Scientist: The target is a bacterial EthD family reductase, possibly just one domain of it, and the site spans several helices and neighbouring strands.

Here is the target: MVKIVWLLKKADHLTDEQFKNWWLESHVPVARTAPGLRKYVVNFGRPDSFAGKPTFDCEWDGVAEQWFESDEALNAAYSRQVSSEIRADTMAHVARLERLIVEELEIPII

And here is the starting design, a 75-residue minibinder: SAPLSPEQQRAIEAAREFVREFERLVEEGKQEEAEALVERAHAAGVISDAHAALERWVITRYFDKGEKNILLPGP

The predicted pose of the binder on its target:
């Protein structure tokens, strides 16, 4: 099992609602069909309220988590996802995109 | 949920046309033409700073590293 973490900063011209709708309604229906994809979690930033303090200035608006069956599955999925529509569409909705392939270690809670 | 404005929709369509031509040039082995297209599209505002940076990275992987099926990062 291989895990990828994606960090997204929404494009400046988008509202939070437009960014969320794009991701869930336009992008996910295509992205969720990637070969070898075993789990997919979308995370939107929430207002950070701590003891009445204002929200922290976080540069990221969203986090995607994707689990692929293997490194081979990941490589094949990306080759099949390369398309003019997906790539242009994604980059039209983000001001910044970062990717981290991670070693996931689950720590038991007692 | 509010749809994209006509201007936003036109901008996305222009970026899609750029990507189609860019991919064609890369697949045909036309590195200098692909590089020039990225810079023209960026200068014309057809693609964002983030998009231009991505396609420059794709050119490096394809032509300098020999990765024929270079993956596009996608969330």
């Amino acid at each position: 099992m291989v895990k990828i973490v994606w960090l997204l900063k929404k494009a400046d011209h988008l509202t939070d609602e437009q960014f969320k709708n794009w991701w869930l309604e336009s992008h996910v229906p295509v992205a969720r069909t990637a070969p070898g994809l075993r789990k997919y979690v979308v995370n939107f930033g929430r207002p950070d309220s701590f003891a009445g303090k204002p929200t922290f200035d976080c540069e990221w608006d969203g986090v995607a988590e994707q689990w692929f069956e293997s490194d081979e599955a990941l490589n094949a999925a990306y080759s099949r996802q390369v398309s003019s529509e997906i790539r242009a569409d994604t980059m039209a909705h983000v001001a910044r995109l970062e990717r981290l392939i991670v070693e996931e270690l689950e720590i038991p809670i007692i | 949920s509010a749809p994209l404005s006509p201007e936003q929709q036109r901008a996305i369509e222009a970026a899609r046309e750029f990507v189609r031509e860019f991919e064609r040039l890369v697949e045909e082995g036309k590195q200098e033409e692909a590089e020039a297209l990225v810079e023209r599209a960026h200068a014309a505002g057809v693609i964002s700073d983030a998009h231009a940076a991505l396609e420059r990275w794709v050119i490096t992987r394809y032509f300098d590293k020999g990765e024929k099926n270079i993956l596009l990062p996608g969330p």

Colleague: The structures and outcomes we discuss are all computed predictions, not measurements.

Scientist: The binder's loop residue Asn69 has no lasting contact with the target. If the design acquires N69D, which way would binding move?

Colleague: Probably nowhere. The aspartate only grazes the target's Ser79, so its charge seems too peripheral to matter. We keep the starting design.

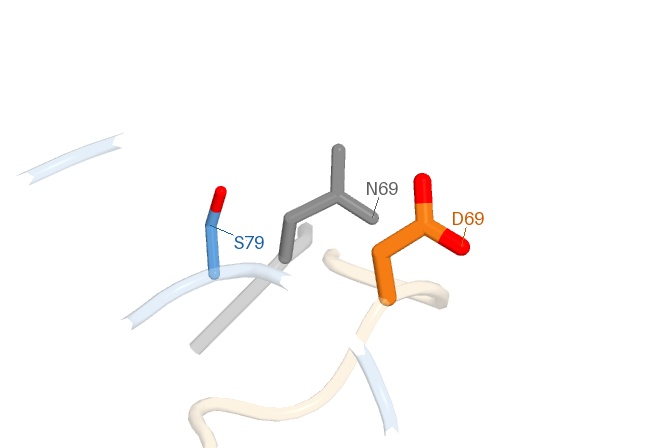
N69D beside target Ser79, with the old side chain gray, the new one orange and target residues blue. The close-ups each come from a single predicted structure, whose polar contacts are dashed; the description keeps to bonds found in a majority of the models.

Scientist: The binder's Ile12 touches target Ala92, its Val19 touches Ser84 and Ala88, and its Leu72 touches Arg87. Any binding penalty from I12V/V19F/L72V?

Colleague: Yes, a predicted penalty, and the mutant can't be placed reliably. Phenylalanine may crowd the target's helix, or the shorter side chains may lose contact, but the effects can't be separated.

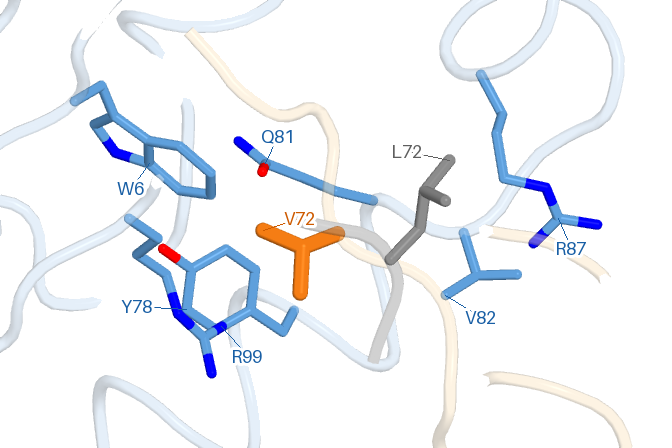
L72V laid onto the earlier pose, near target Trp6, Tyr78 and Arg87.

Scientist: The binder's Pro73, in its tail, rests against target Trp6. Does P73G damage the interface?

Colleague: No, predicted binding benefits greatly, making this the best design so far. The glycine's backbone hydrogen-bonds to target Ser83 and the backbone of Tyr78, while the binder's Arg16 and Arg20 gain salt bridges to target Glu85. Removing proline's ring frees the backbone and supplies an amide hydrogen, which probably helps the tail settle.

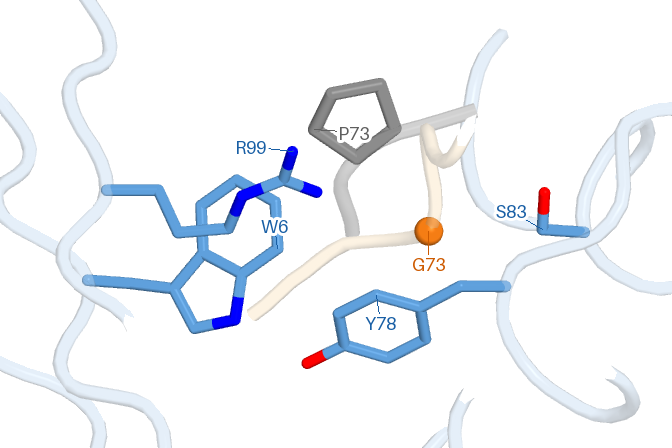
P73G with target Trp6, Tyr78, Ser83 and Arg99.

Scientist: The binder's Ala11 has no steady partner, its Ile12 now meets target His93, and its terminal Pro75 meets Trp6, Leu8, Thr90 and Leu97. If built, would A11K/I12V/P75V beat the best design so far?

Colleague: Most likely, yes, and all three edits carry forward. Lys11 reaches target His13, Val12 keeps His93, and Val75 nestles among target Trp6, Leu8, Trp23 and Ala64. Valine may suit that hydrophobic pocket better, though the gain belongs to the set.

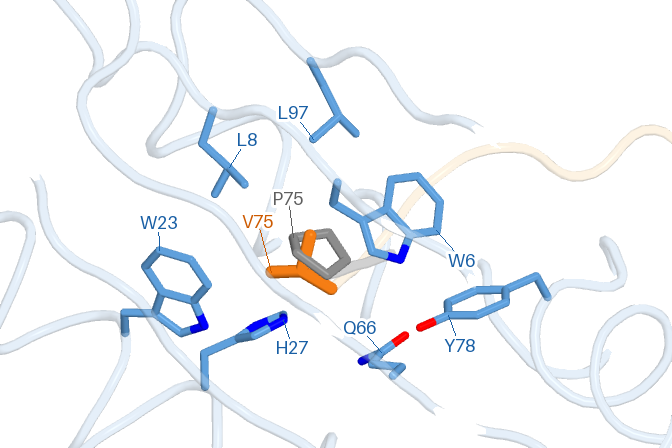
P75V among target Trp6, Leu8, Trp23 and His27.

Scientist: In the binder's third helix, Ala50 touches target Arg96 and His51 touches Met91, while its Val75 occupies that pocket. Where would A50W/H51W/V75H take binding?

Colleague: Sharply downward, most likely. The tryptophans add contacts, including target Leu97 and Ala95, and His75 hydrogen-bonds to target His27, but the binder's Arg20 loses its bridge to Glu85. The contacts don't explain so large a drop; accommodating three bigger side chains may strain the fit.

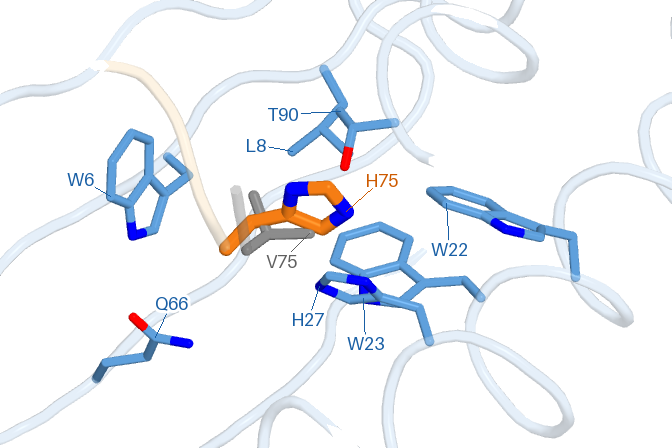
V75H with target Trp6, Trp23, His27 and Gln66.

Scientist: The binder's Val12 meets target His93, its Glu23 forms salt bridges with Arg80 and Arg87, and its Leu71 lies against Tyr78 and Arg99. Any penalty from V12Y/E23D/L71D?

Colleague: Yes, a heavy one is predicted, with no dependable bound arrangement. Asp23 may be too short for the arginines, Asp71 puts charge at a greasy contact, and Tyr12 adds bulk. Any could contribute.

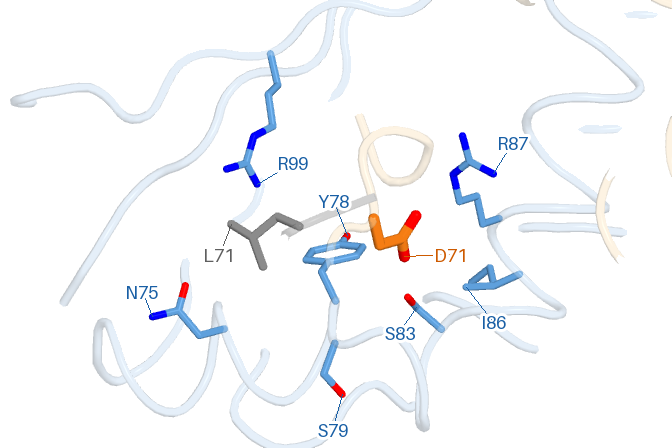
L71D laid onto the earlier pose, near target Tyr78 and Arg99.

Scientist: The binder's Ser1 touches target Asn21, its Gln8 hydrogen-bonds to Gln18 and the His13 backbone, and its Leu72 leans on Arg80 and Arg87. Would S1H/Q8E/L72E harm the interface?

Colleague: Yes, binding likely suffers badly, and the binder's placement becomes uncertain. One possible cause is that glutamate can't donate a hydrogen bond as glutamine does. Offering the arginines another acid apparently doesn't rescue the set.

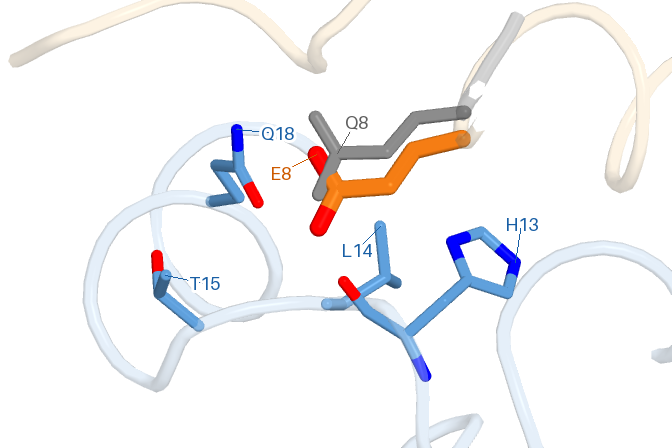
Q8E laid onto the earlier pose, near target His13 and Gln18.

Scientist: The binder's Lys11 contacts target His13, its Arg20 pairs with Glu85, and its His51 contacts Met91. Would a K11E/R20P/H51F mutant outdo the best design so far?

Colleague: Probably not; it would fall far short. The binder shifts and loses contacts with target Gln18. Phe51 keeps Met91, but Glu11 only skims target Ala92, and Pro20 trades the salt bridge for a backbone hydrogen bond to target Arg80. Proline may also distort the first helix.

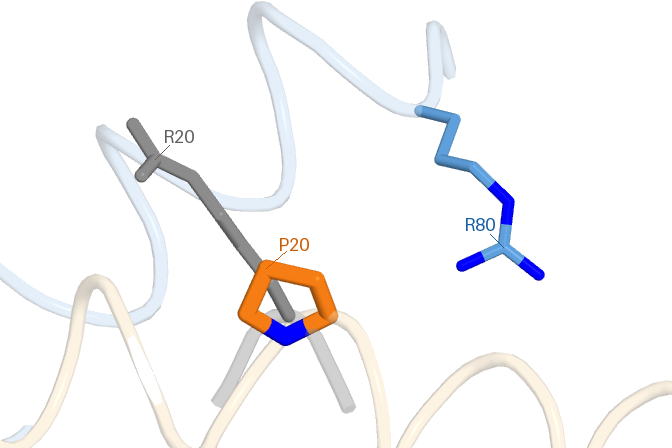
R20P near target Arg80, with the old binder laid onto the new pose.

Scientist: Suppose we make only A50V, where the binder's alanine touches target Arg96. Which way does binding go?

Colleague: Steeply down, in the prediction. Valine still touches Arg96, the tail gains backbone hydrogen bonds, and the binder's Arg16 leaves target Ala88. That hardly explains the drop. Perhaps a branched side chain sits poorly near the start of this helix.

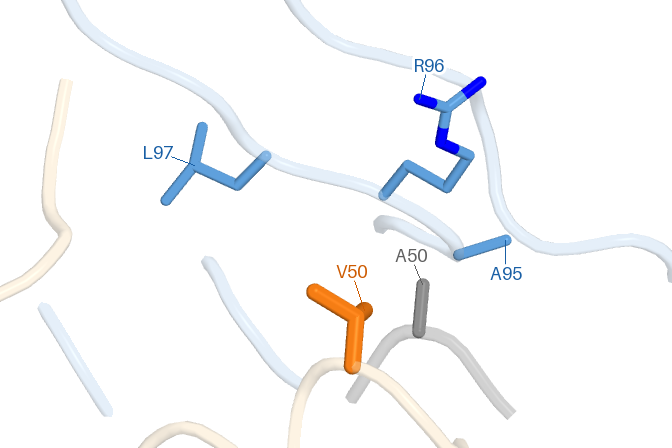
A50V beside target Ala95, Arg96 and Leu97.

Scientist: The binder's Gly73 now only brushes the target, around Trp6, Tyr78 and Ser83. Is there a cost to G73P?

Colleague: Yes, a large predicted cost. Proline contacts target Met91 and Leu97, while the binder's opposite end loses contacts with His13 and Gln18. Both directions of this swap favor glycine, suggesting that backbone freedom matters more here than direct contact.

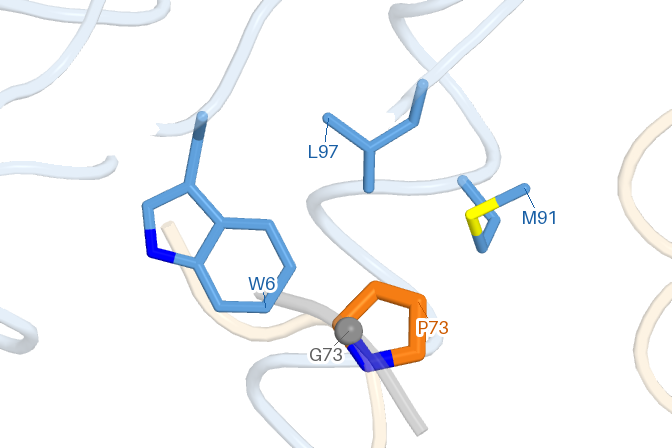
G73P with target Trp6, Met91 and Leu97.

Scientist: The binder's Leu4 rests on target Gln18, its Lys68 grazes Arg80, and its Leu71 meets Tyr78 and Arg99. Can you tell me whether L4Y/K68E/L71N damages the interface?

Colleague: Yes, binding likely suffers. Tyr4 hydrogen-bonds to target His93, Glu68 stays marginal, and Asn71 hydrogen-bonds to the backbone of target Leu74 while retaining Tyr78. The new polar bonds may not repay the loss of leucine's hydrophobic surface, although no edit is isolated.

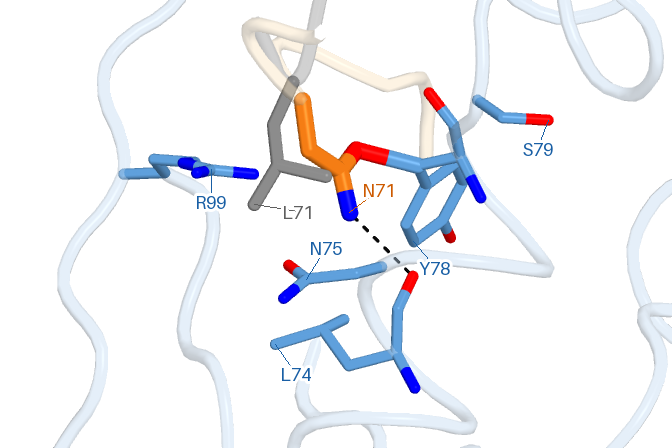
L71N with target Leu74, Tyr78 and Arg99.

Scientist: The binder's Val12 touches target His93, its Glu23 bridges Arg80 and Arg87, and its Val26 touches Arg80. Would V12A/E23K/V26L bind better than the best design so far?

Colleague: Probably not; it is expected to be far weaker, and no convincing complex emerges. Lysine facing two arginines suggests repulsion, though resizing either valine could also hurt.

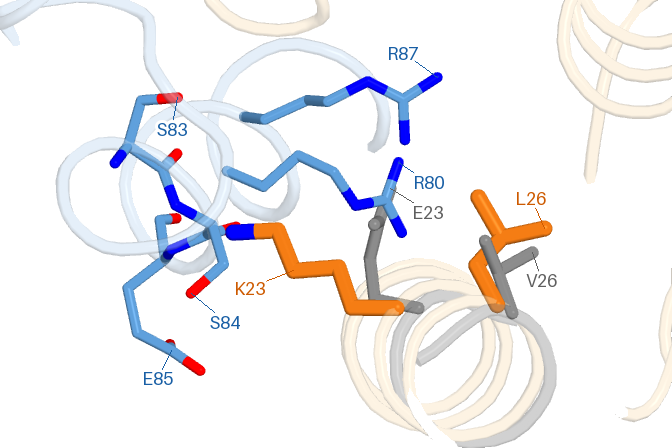
E23K and V26L laid onto the earlier pose, near target Arg80 and Arg87.

Scientist: The binder's Ser1 meets target Asn21, its Pro3 backbone hydrogen-bonds to Gln18, and its Val12 meets His93. How would binding move with S1N/P3Y/V12L?

Colleague: Far downward, most likely. Asn1 makes only faint contacts, Tyr3 hydrogen-bonds to target Glu25, and Leu12 moves to target Ala88. The binder shifts and its Gln8 loses its hydrogen bonds, so the larger residues may push the first helix out of alignment.

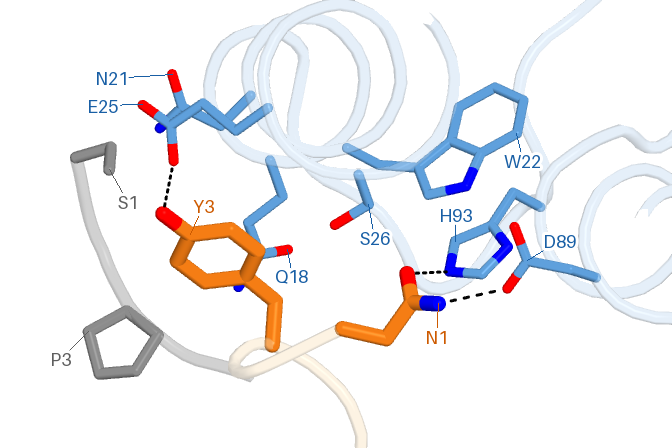
P3Y and S1N with target Gln18, Asn21 and Glu25.

Scientist: The binder's Glu55 forms a salt bridge with target Arg87. Any penalty from E55R?

Colleague: Yes, a severe predicted penalty, with no trustworthy binding position. This lone edit turns an attractive pair into like charges, which suggests that Arg87 needs its acidic partner.

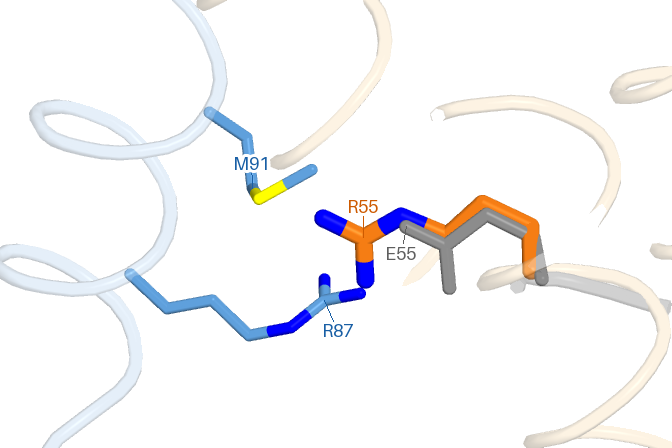
E55R laid onto the earlier pose, beside target Arg87 and Met91.

Scientist: The binder's Ile70 makes only glancing contact with target Tyr78. Does I70E hurt the interface?

Colleague: Yes, modelled binding suffers greatly, and the mutant has no clear placement. So slight a contact doesn't explain that. Isoleucine might help shape the binder's own tail.

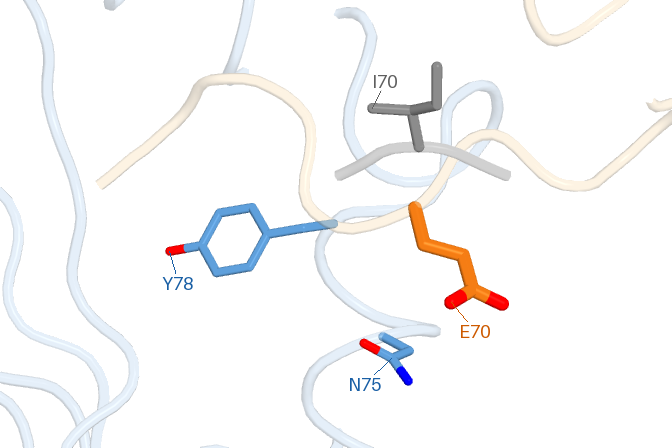
I70E near target Asn75 and Tyr78.

Scientist: The binder's Arg16 touches target Ala88 and pairs with Asp89, its Ala50 touches Arg96, and its His51 touches Met91. If built, would R16I/A50D/H51N beat the best design so far?

Colleague: Most likely, yes, and these edits are kept. Ile16 covers target Ala88 and Ala92, Asp50 lies against Arg96, and Asn51 keeps Met91 while hydrogen-bonding to the target's Val94 backbone. Hydrophobic packing may offset the lost salt bridge, and aspartate may suit Arg96 better than valine or tryptophan does, but the credit is shared.

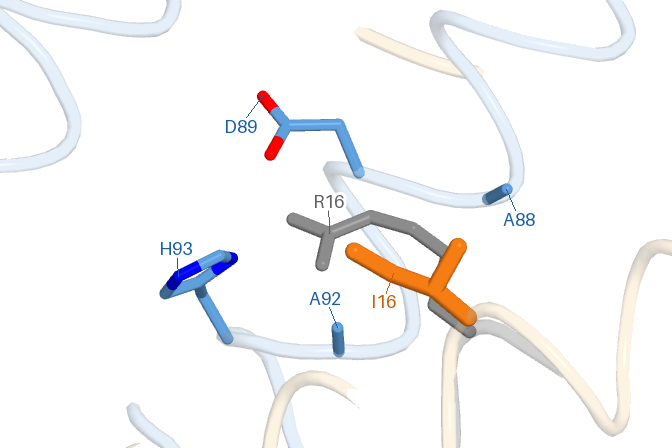
R16I with target Ala88, Asp89, Ala92 and His93.

Scientist: The binder's Glu55 now contacts target Met91 as well as Arg87, its Gly74 backbone hydrogen-bonds to His27 and Thr90, and its Val75 occupies the pocket. Which direction would E55Y/G74V/V75I send binding?

Colleague: Downward, most likely. Tyr55 and Val74 make only weak contacts, and Ile75 leaves the pocket for target Arg87. The lost salt bridge and a tail too bulky to seat are both plausible causes.

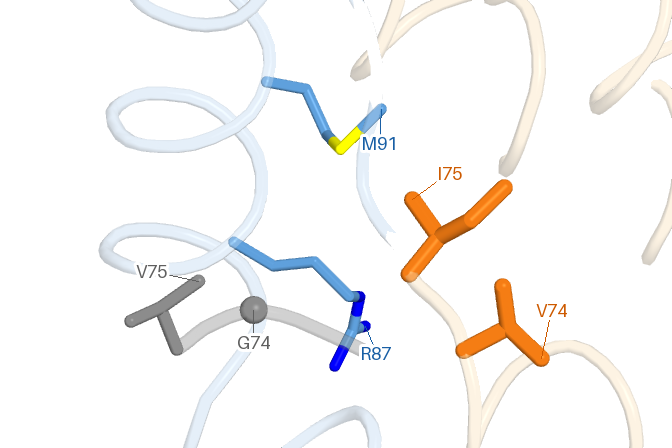
V75I and G74V near target Arg87 and Met91, with the old binder laid onto the new pose.

Scientist: The binder's Gln8 hydrogen-bonds to target His13 and Gln18, its Glu23 pairs with Arg80 and Arg87, and its Asn51 engages Met91 and Val94. Any penalty from Q8E/E23A/N51E?

Colleague: Yes, a large one is expected, and the bound arrangement is unresolved. The set removes two side chains that donate hydrogen bonds, along with the acid between the arginines, so it probably weakens several anchors at once.

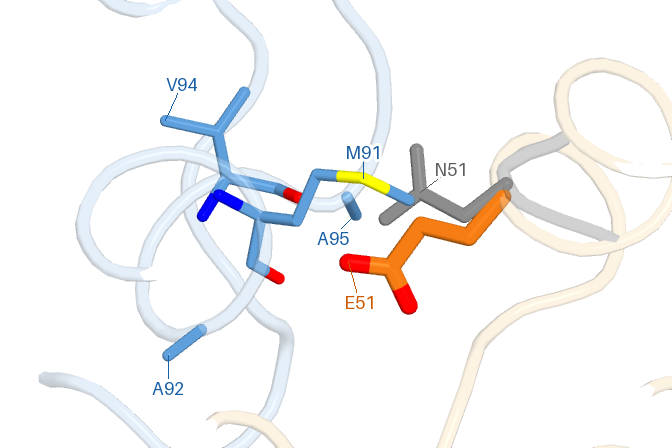
N51E laid onto the earlier pose, near target Met91 and Val94.

Scientist: Which design comes out best overall?

Colleague: The one combining P73G, A11K/I12V/P75V and R16I/A50D/H51N. It is predicted to bind far better than the start, with a confidently modelled interface.

Its sequence is: SAPLSPEQQRKVEAAIEFVREFERLVEEGKQEEAEALVERAHAAGVISDDNAALERWVITRYFDKGEKNILLGGV

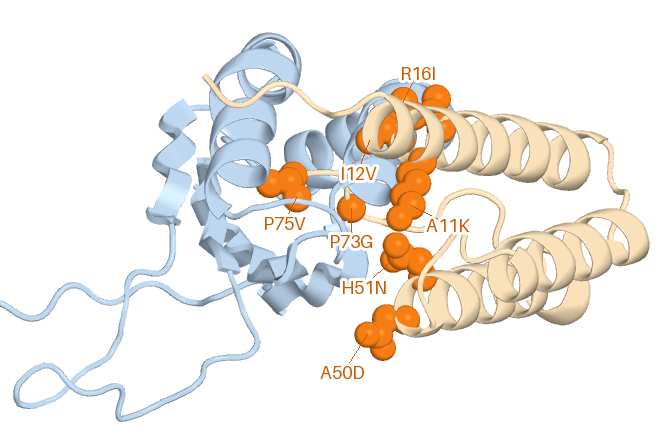
The final complex, with the target pale blue, the binder pale orange and side chains that differ from the start as orange spheres.

Scientist: So what does this target want from a binder?

Colleague: The predictions favor acids at binder positions 23 and 55, facing target Arg87 and, for Glu23, Arg80 too. They favor a tail with Leu71 against target Tyr78, flexible glycines at 73 and 74, and a compact Val75 in the pocket formed by target Trp6, Leu8, Trp23 and Ala64.

Along the binder's first helix, they favor modest hydrophobic side chains at 12, 16 and 19, covering the target from Ala88 to His93, with Arg20 pairing with target Glu85. The binder's Gln8 and Asn51 supply amides that hydrogen-bond to the target's backbone, and its Asp50 sits beside target Arg96.

The clearest things to avoid, judging from single edits, are proline at binder position 73, valine at 50, arginine at 55 and glutamate at 70. Combined edits also argue, less directly, against losing Glu23 or adding bulk to the first helix or the tail's tip. Extra contacts alone don't ensure better predicted binding.